Mutational analysis of a minibinder against a Lactococcus LXG domain-containing protein

Target, an LXG domain-containing protein from Lactococcus (possibly a single domain of it): MKIKDNYERLQVRAGIDNVEKSLFETRTHLSGAISRTNFGSSGSKELQEAHTAFKAVDGLLYEATRELRDIEDMF

Starting minibinder, 73 residues: DDDDEDESYLRFPLLIVIAYLAQAAKDVTAVARDFAATDGDPPEFFELASRLKRVLKRFLRMIRLARRSAEKD

Modelled complex:
């Protein structure tokens, strides 16, 4: 670790932390949507489609969090 | 032209890419917050989920750009 690299390292980690906080907030909102649409075969077709879409979104958020963690680990 | 800026021959410094990610994360959160304030029927849920999915796919593309930038340093 070099002295001039330390400034960049701290800024990168701070920026990624800020992004991760936003993603966590997003997943909190999404959790409600998943719960409000989670009726399985008892729900209407439209409700099942919405639930599937929200689950797909949650998967993308998980993937984004993983990618950001991988970047942070390089610093 | 927004479409040309993210792939060309340019290598963005990592800190600049992270600043764009912070802004994009606010956009994703804003869409999710807008959904949380909605009292809509099930068809509206699907439309809102589709909006969020589209915004998030753009966001993921920006993250992958940042990762490529970090690997080159």
């Amino acid at each position: 670790m070099k002295i001039k690299d330390n400034y960049e390292r701290l800024q990168v980690r701070a920026g990624i932390d800020n992004v991760e906080k936003s993603l966590f907030e997003t997943r909190t909102h999404l959790s409600g949507a998943i719960s409000r649409t989670n009726f399985g075969s008892s729900g209407s077709k439209e409700l099942q489609e919405a639930h599937t879409a929200f689950k797909a979104v949650d998967g993308l958020l998980y993937e984004a969090t993983r990618e950001l963690r991988d970047i942070e680990d390089m610093f | 032209d927004d479409d040309d800026e993210d792939e060309s021959y340019l290598r963005f410094p990592l800190l600049i890419v992270i600043a764009y990610l912070a802004q994009a994360a606010k956009d994703v959160t804003a869409v999710a917050r807008d959904f949380a304030a909605t009292d809509g029927d099930p068809p509206e849920f699907f439309e809102l989920a589709s909006r969020l999915k589209r915004v998030l796919k753009r966001f993921l593309r920006m993250i992958r750009l940042a990762r490529r930038s970090a690997e080159k340093d």

The site is largely helical. Binder helix 2 runs along the target from V12 to A33, while helix 3 mainly follows the stretch from target E46 to F75. All structures, and all verdicts on binding, are computed rather than measured. Each trial modifies the parent sequence, the best design so far, and its mutations are discarded unless stated otherwise.

In trial 1, P42Y/K57Y weakens predicted affinity. Y42 keeps proline's contact with target E46 but loses L47, while Y57 touches target L60 as lysine did. Binder F46 also loses target A50 and A53, suggesting that added bulk disturbs nearby packing.

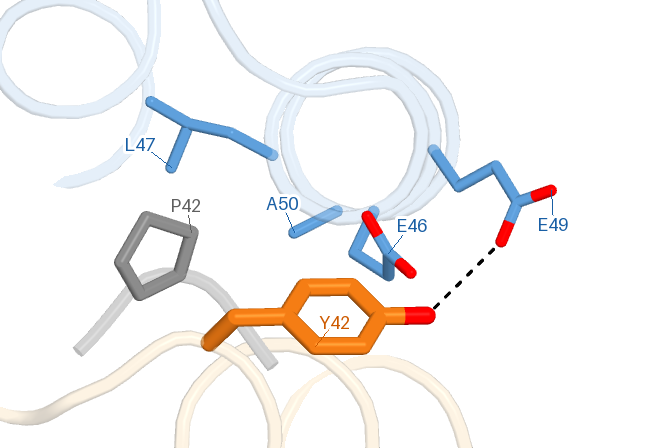
P42Y beside target E46, L47, E49 and A50, with the old side chain gray, the new one orange and target residues blue. Dashes in these pictures mark polar contacts in a single prediction; the text goes by what most predictions agree on, which may be fewer bonds.

In trial 2, the R64I variant is predicted to bind more weakly than the parent sequence. Arginine forms salt bridges with target E63 and E67, whereas isoleucine makes no lasting contact. This acidic patch appears to favor a long, positive side chain.

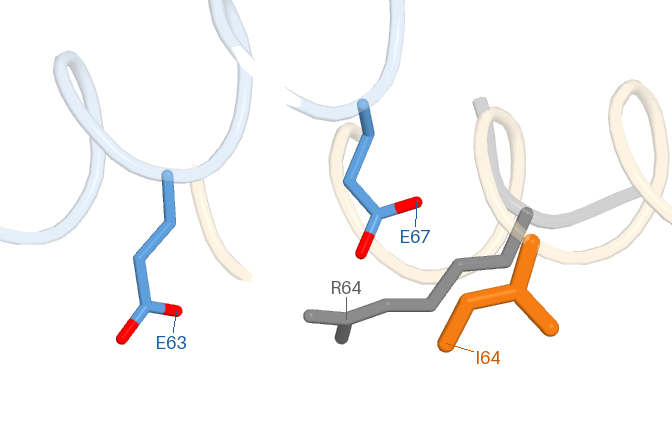
R64I with target E63 and E67.

Trial 3 introduces F59Y/R64P, and the modelled grip loosens. No reliable pose emerges. Tyrosine adds a hydroxyl where F59 meets nonpolar target V19 and L23, and proline removes the arginine's charge and may distort helix 3. Either could contribute.

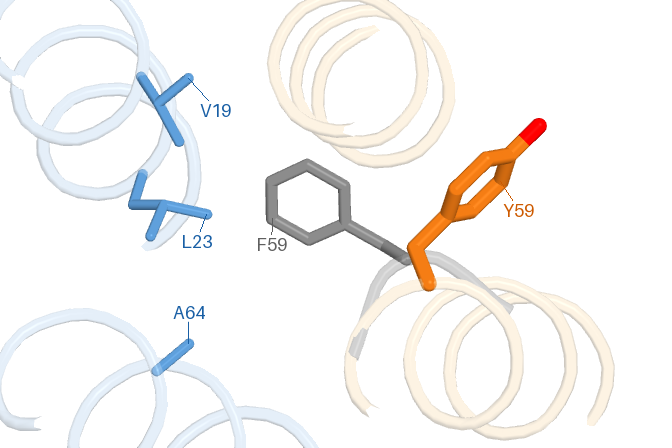
F59Y with target V19, L23 and A64.

According to the model, R67N in trial 4 greatly diminishes binding. The arginine pairs with target E67 and D70 and rests against I71. The variant cannot be placed with confidence, but asparagine plausibly lacks both the reach and the charge for this role.

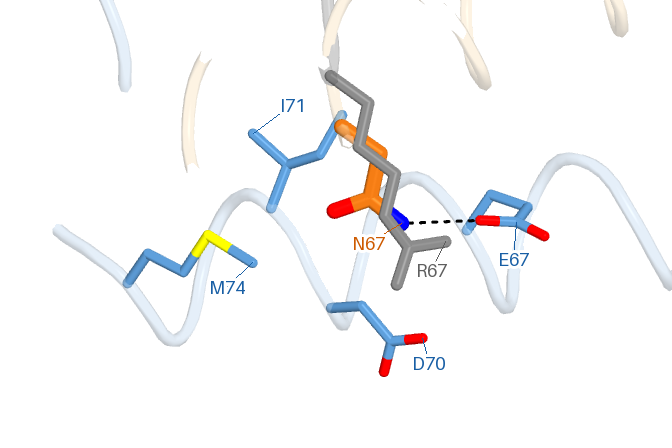
R67N with target E67, D70, I71 and M74.

For A36G in trial 5, predicted binding is worse. Alanine's contact with target H29 gives way to a backbone hydrogen bond with target R36. That bond may not repay the lost methyl group and glycine's lower helix propensity.

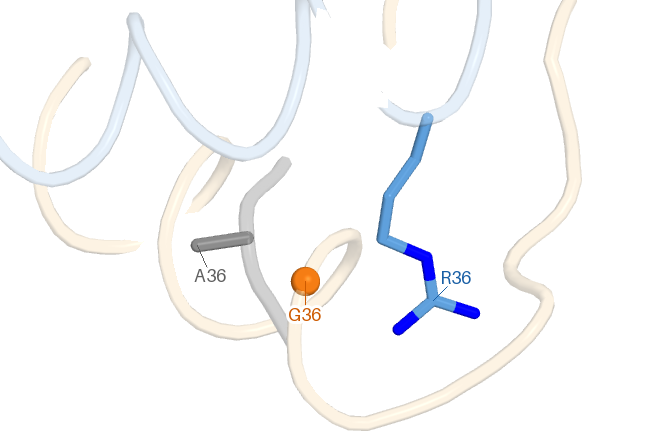
A36G near target R36, with the old binder superimposed on the new pose.

In trial 6, L15K lowers predicted affinity. Leucine lies against target E8, Q11 and V12, and the lysine variant has no dependable pose. Despite the nearby glutamate, nonpolar cover of V12 may matter more than charge.

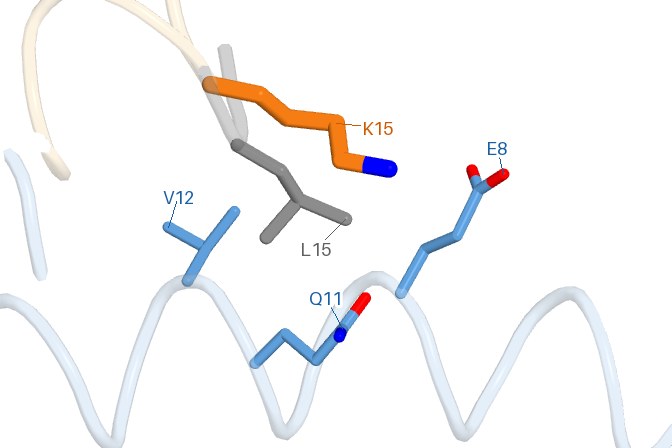
L15K with target E8, Q11 and V12.

In trial 7, the L21N/A49E variant is expected to bind far more weakly than the parent sequence. Its placement is uncertain. Binder L21 only grazes target V19 and L68, but A49 sits against target A53 and F54, a nonpolar surface probably ill suited to a carboxylate. The two effects are not separated.

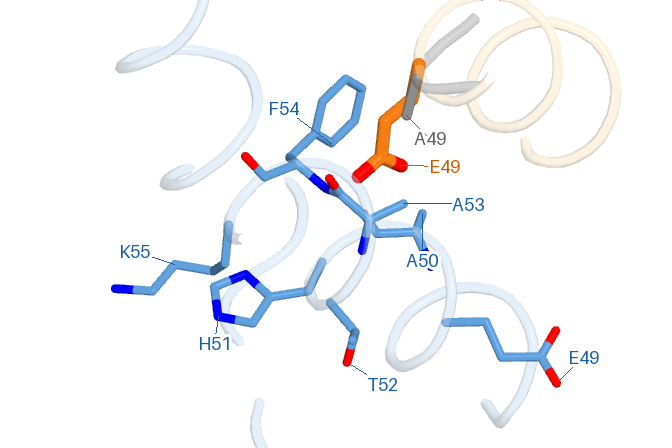
A49E with target E49 through K55, the variant superimposed on the earlier design's pose.

Trial 8 introduces T38E/P43N/L56W, and the predicted hold becomes much looser. No convincing pose results. Binder T38, in a loop, brushes target R36, and P43 touches target E46. Binder L56 nestles among target V57, L60 and L61, where tryptophan may be too large.

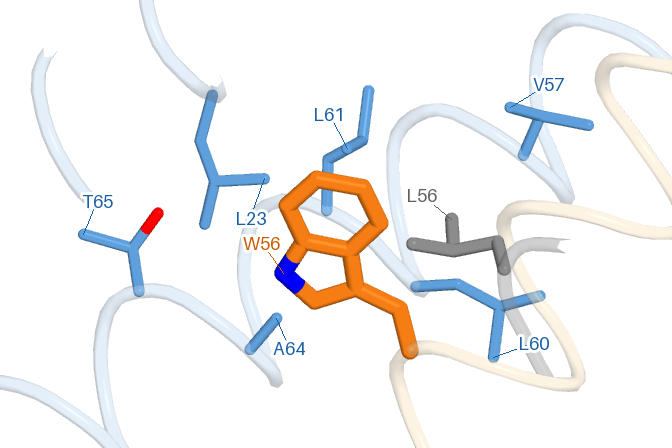
L56W with target L23, V57, L60, L61, A64 and T65, the variant superimposed on the earlier design's pose.

The model indicates that R64H/A66H/E71K in trial 9 sharply reduces binding. The complex is too uncertain to interpret. Mostly neutral histidine is probably a poor substitute for R64 beside target E63 and E67, but the mutations also enlarge binder A66 near target I71 and reverse the charge of binder E71 beside target M74.

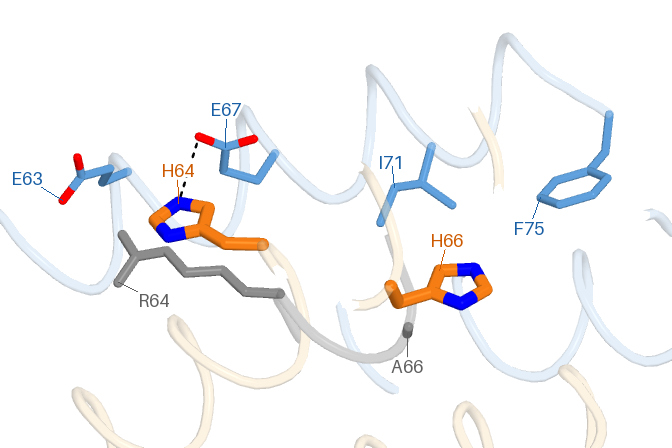
R64H and A66H with target E63, E67, I71 and F75.

For I63L in trial 10, predicted binding is better, and the variant becomes the parent sequence. Leucine retains target A64, E67 and L68 and adds I71. Elsewhere, binder L21 settles against target V19 and the F35 backbone bonds to target R36, although binder R67 packs less against D70. Moving the branch point outward seems to fit this mostly nonpolar patch better.

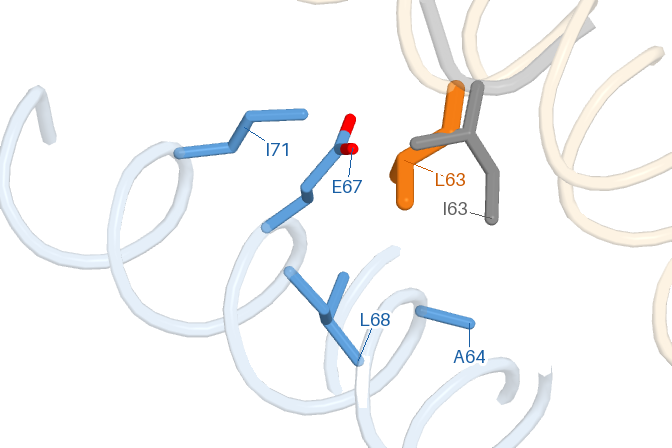
I63L with target A64, E67, L68 and I71.

In trial 11, L15Y/A22I leaves predicted affinity about the same. Y15 only skims target E8 and V12, while I22 makes firmer contact with target G15 than alanine did. Binder I18 trades target G15 for F75, and L63 loses target A64. Gains and losses may cancel, and neither mutation is kept.

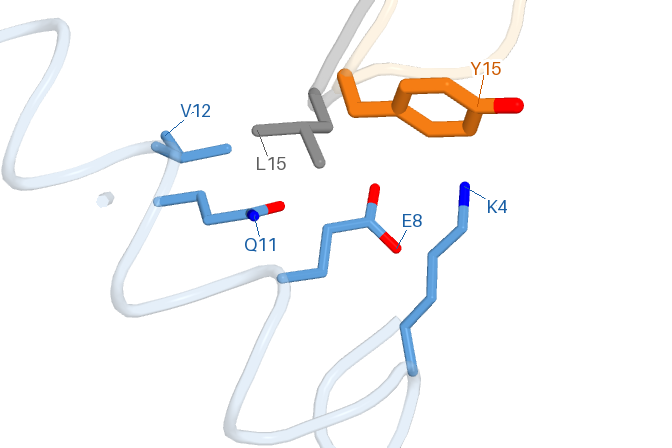
L15Y with target K4, E8, Q11 and V12.

In trial 12, the F35M/R67K variant is predicted to bind more tightly and becomes the parent sequence. Methionine covers the same target residues as phenylalanine (H29, L30, A33 and F54), though the backbone bond to R36 disappears. Lysine keeps the D70 salt bridge and the I71 contact and also reaches target M74. Both preserve the local chemistry, and neither can be credited alone.

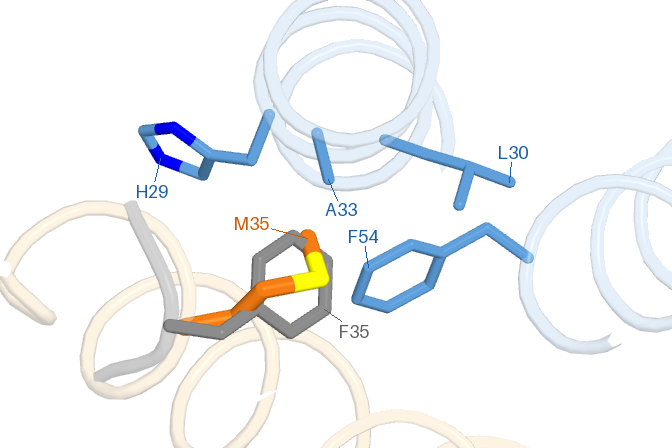
F35M with target H29, L30, A33 and F54.

Trial 13 introduces I18Y/A49M/R64M, and the computed grip slackens greatly. Y18 leaves target G15 for V12, I16, I71 and F75, while binder L14 shifts from target V12 to I3. M49 retains target A53 and F54, but M64 loses the salt bridge to E63. That loss, as in trial 2, or crowding by the larger residues could outweigh the new contacts.

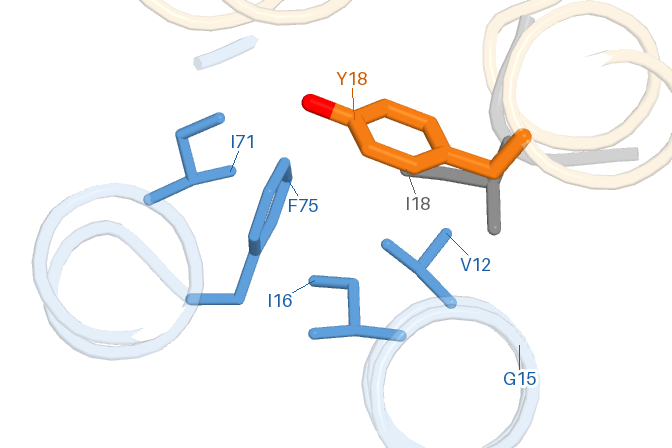
I18Y with target V12, G15, I16, I71 and F75.

The model suggests that L14D/I18R/L63M in trial 14 severely impairs binding. No trustworthy pose is found. Charges replace binder L14, against target V12 and F75, and I18, against target G15, probably a costly exchange on a nonpolar surface. The effect of methionine beside target L68 and I71 remains unresolved.

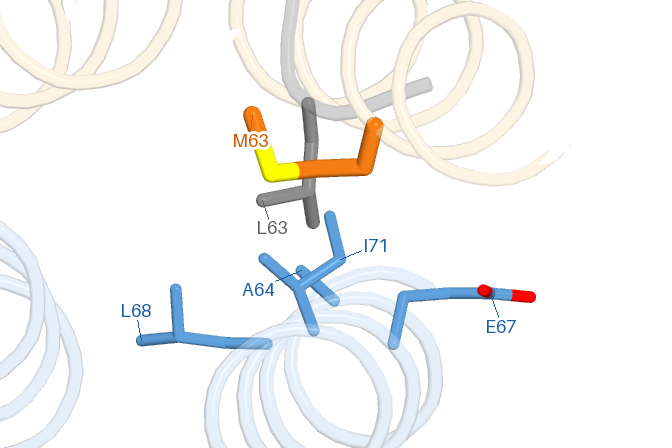
L63M with target A64, E67, L68 and I71.

For D2E/F45L in trial 15, predicted binding is far worse. The variant has no well-defined pose. Binder D2, in helix 1, makes no persistent contact, whereas F45 lies against target R36, T37 and F54. Losing the ring is a possible cause, but it is not tested alone.

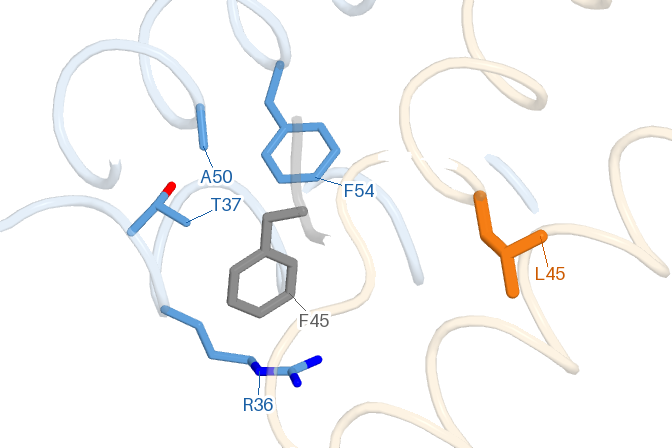
F45L with target R36, T37, A50 and F54, the variant superimposed on the earlier design's pose.

In trial 16, P43K/F45Q/K53E improves predicted affinity, and all three mutations are kept. Binder position 43 has no stable contact before or after, Q45 only brushes target A50 and F54, and E53 keeps target V57 but loses L60. Binder R33 and K67 gain packing against target E25 and D70, respectively, while other contacts lapse. These changes do not readily explain the gain, but they show that the ring at 45 is dispensable here, so its loss alone is an incomplete explanation for trial 15.

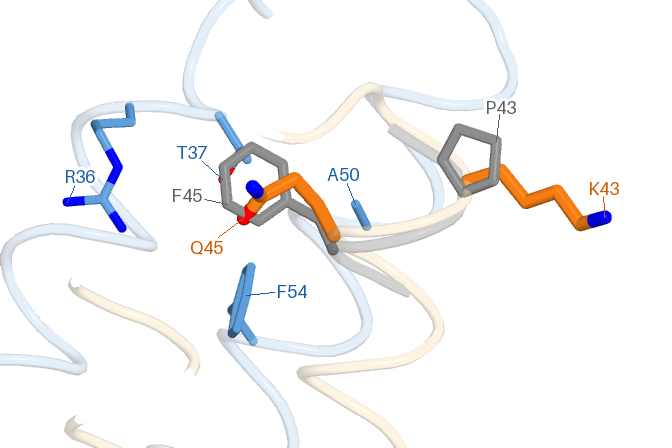
F45Q and P43K with target R36, T37, A50 and F54.

The best design carries F35M/P43K/F45Q/K53E/I63L/R67K. It is predicted to bind far better than the starting minibinder, with a confidently modelled interface.

Final sequence: DDDDEDESYLRFPLLIVIAYLAQAAKDVTAVARDMAATDGDPKEQFELASRLERVLKRFLRMLRLAKRSAEKD

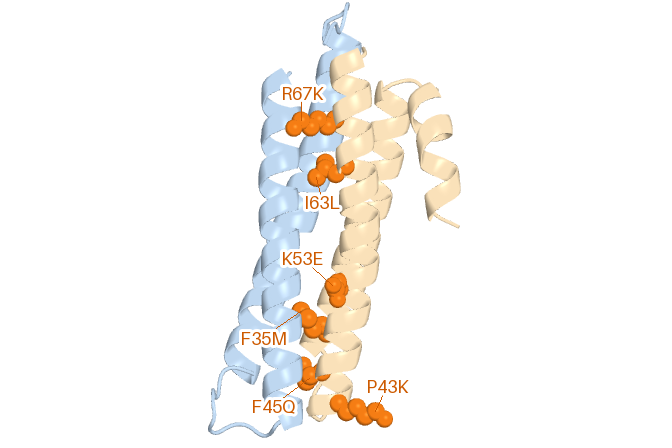
The final complex, with the target pale blue, the binder pale orange and side chains that differ from the start as orange spheres.

Overall, the predictions favor a nonpolar core flanked by positive charges. Binder L14, L15 and I18 cover the region around target V12, G15 and F75, while A25 and F59 meet target V19. M35 and A49 flank target F54, L56 lies against target L60 and L61, and leucine outperforms isoleucine at binder 63, beside target L68 and I71. The acidic patch of target E63, E67 and D70 favors arginine at binder 64 and lysine or arginine at 67. Binder T29 hydrogen-bonds to target S22 and T26, and R33 pairs with E25, although neither is varied.

The clearest changes to avoid, each unfavorable alone in the model, are isoleucine at binder 64, asparagine at 67, lysine at 15 and glycine at 36. Charges at 14, 18 or 49 and large aromatics at 18, 42 or 56 also look unfavorable, but that evidence comes only from combined mutations.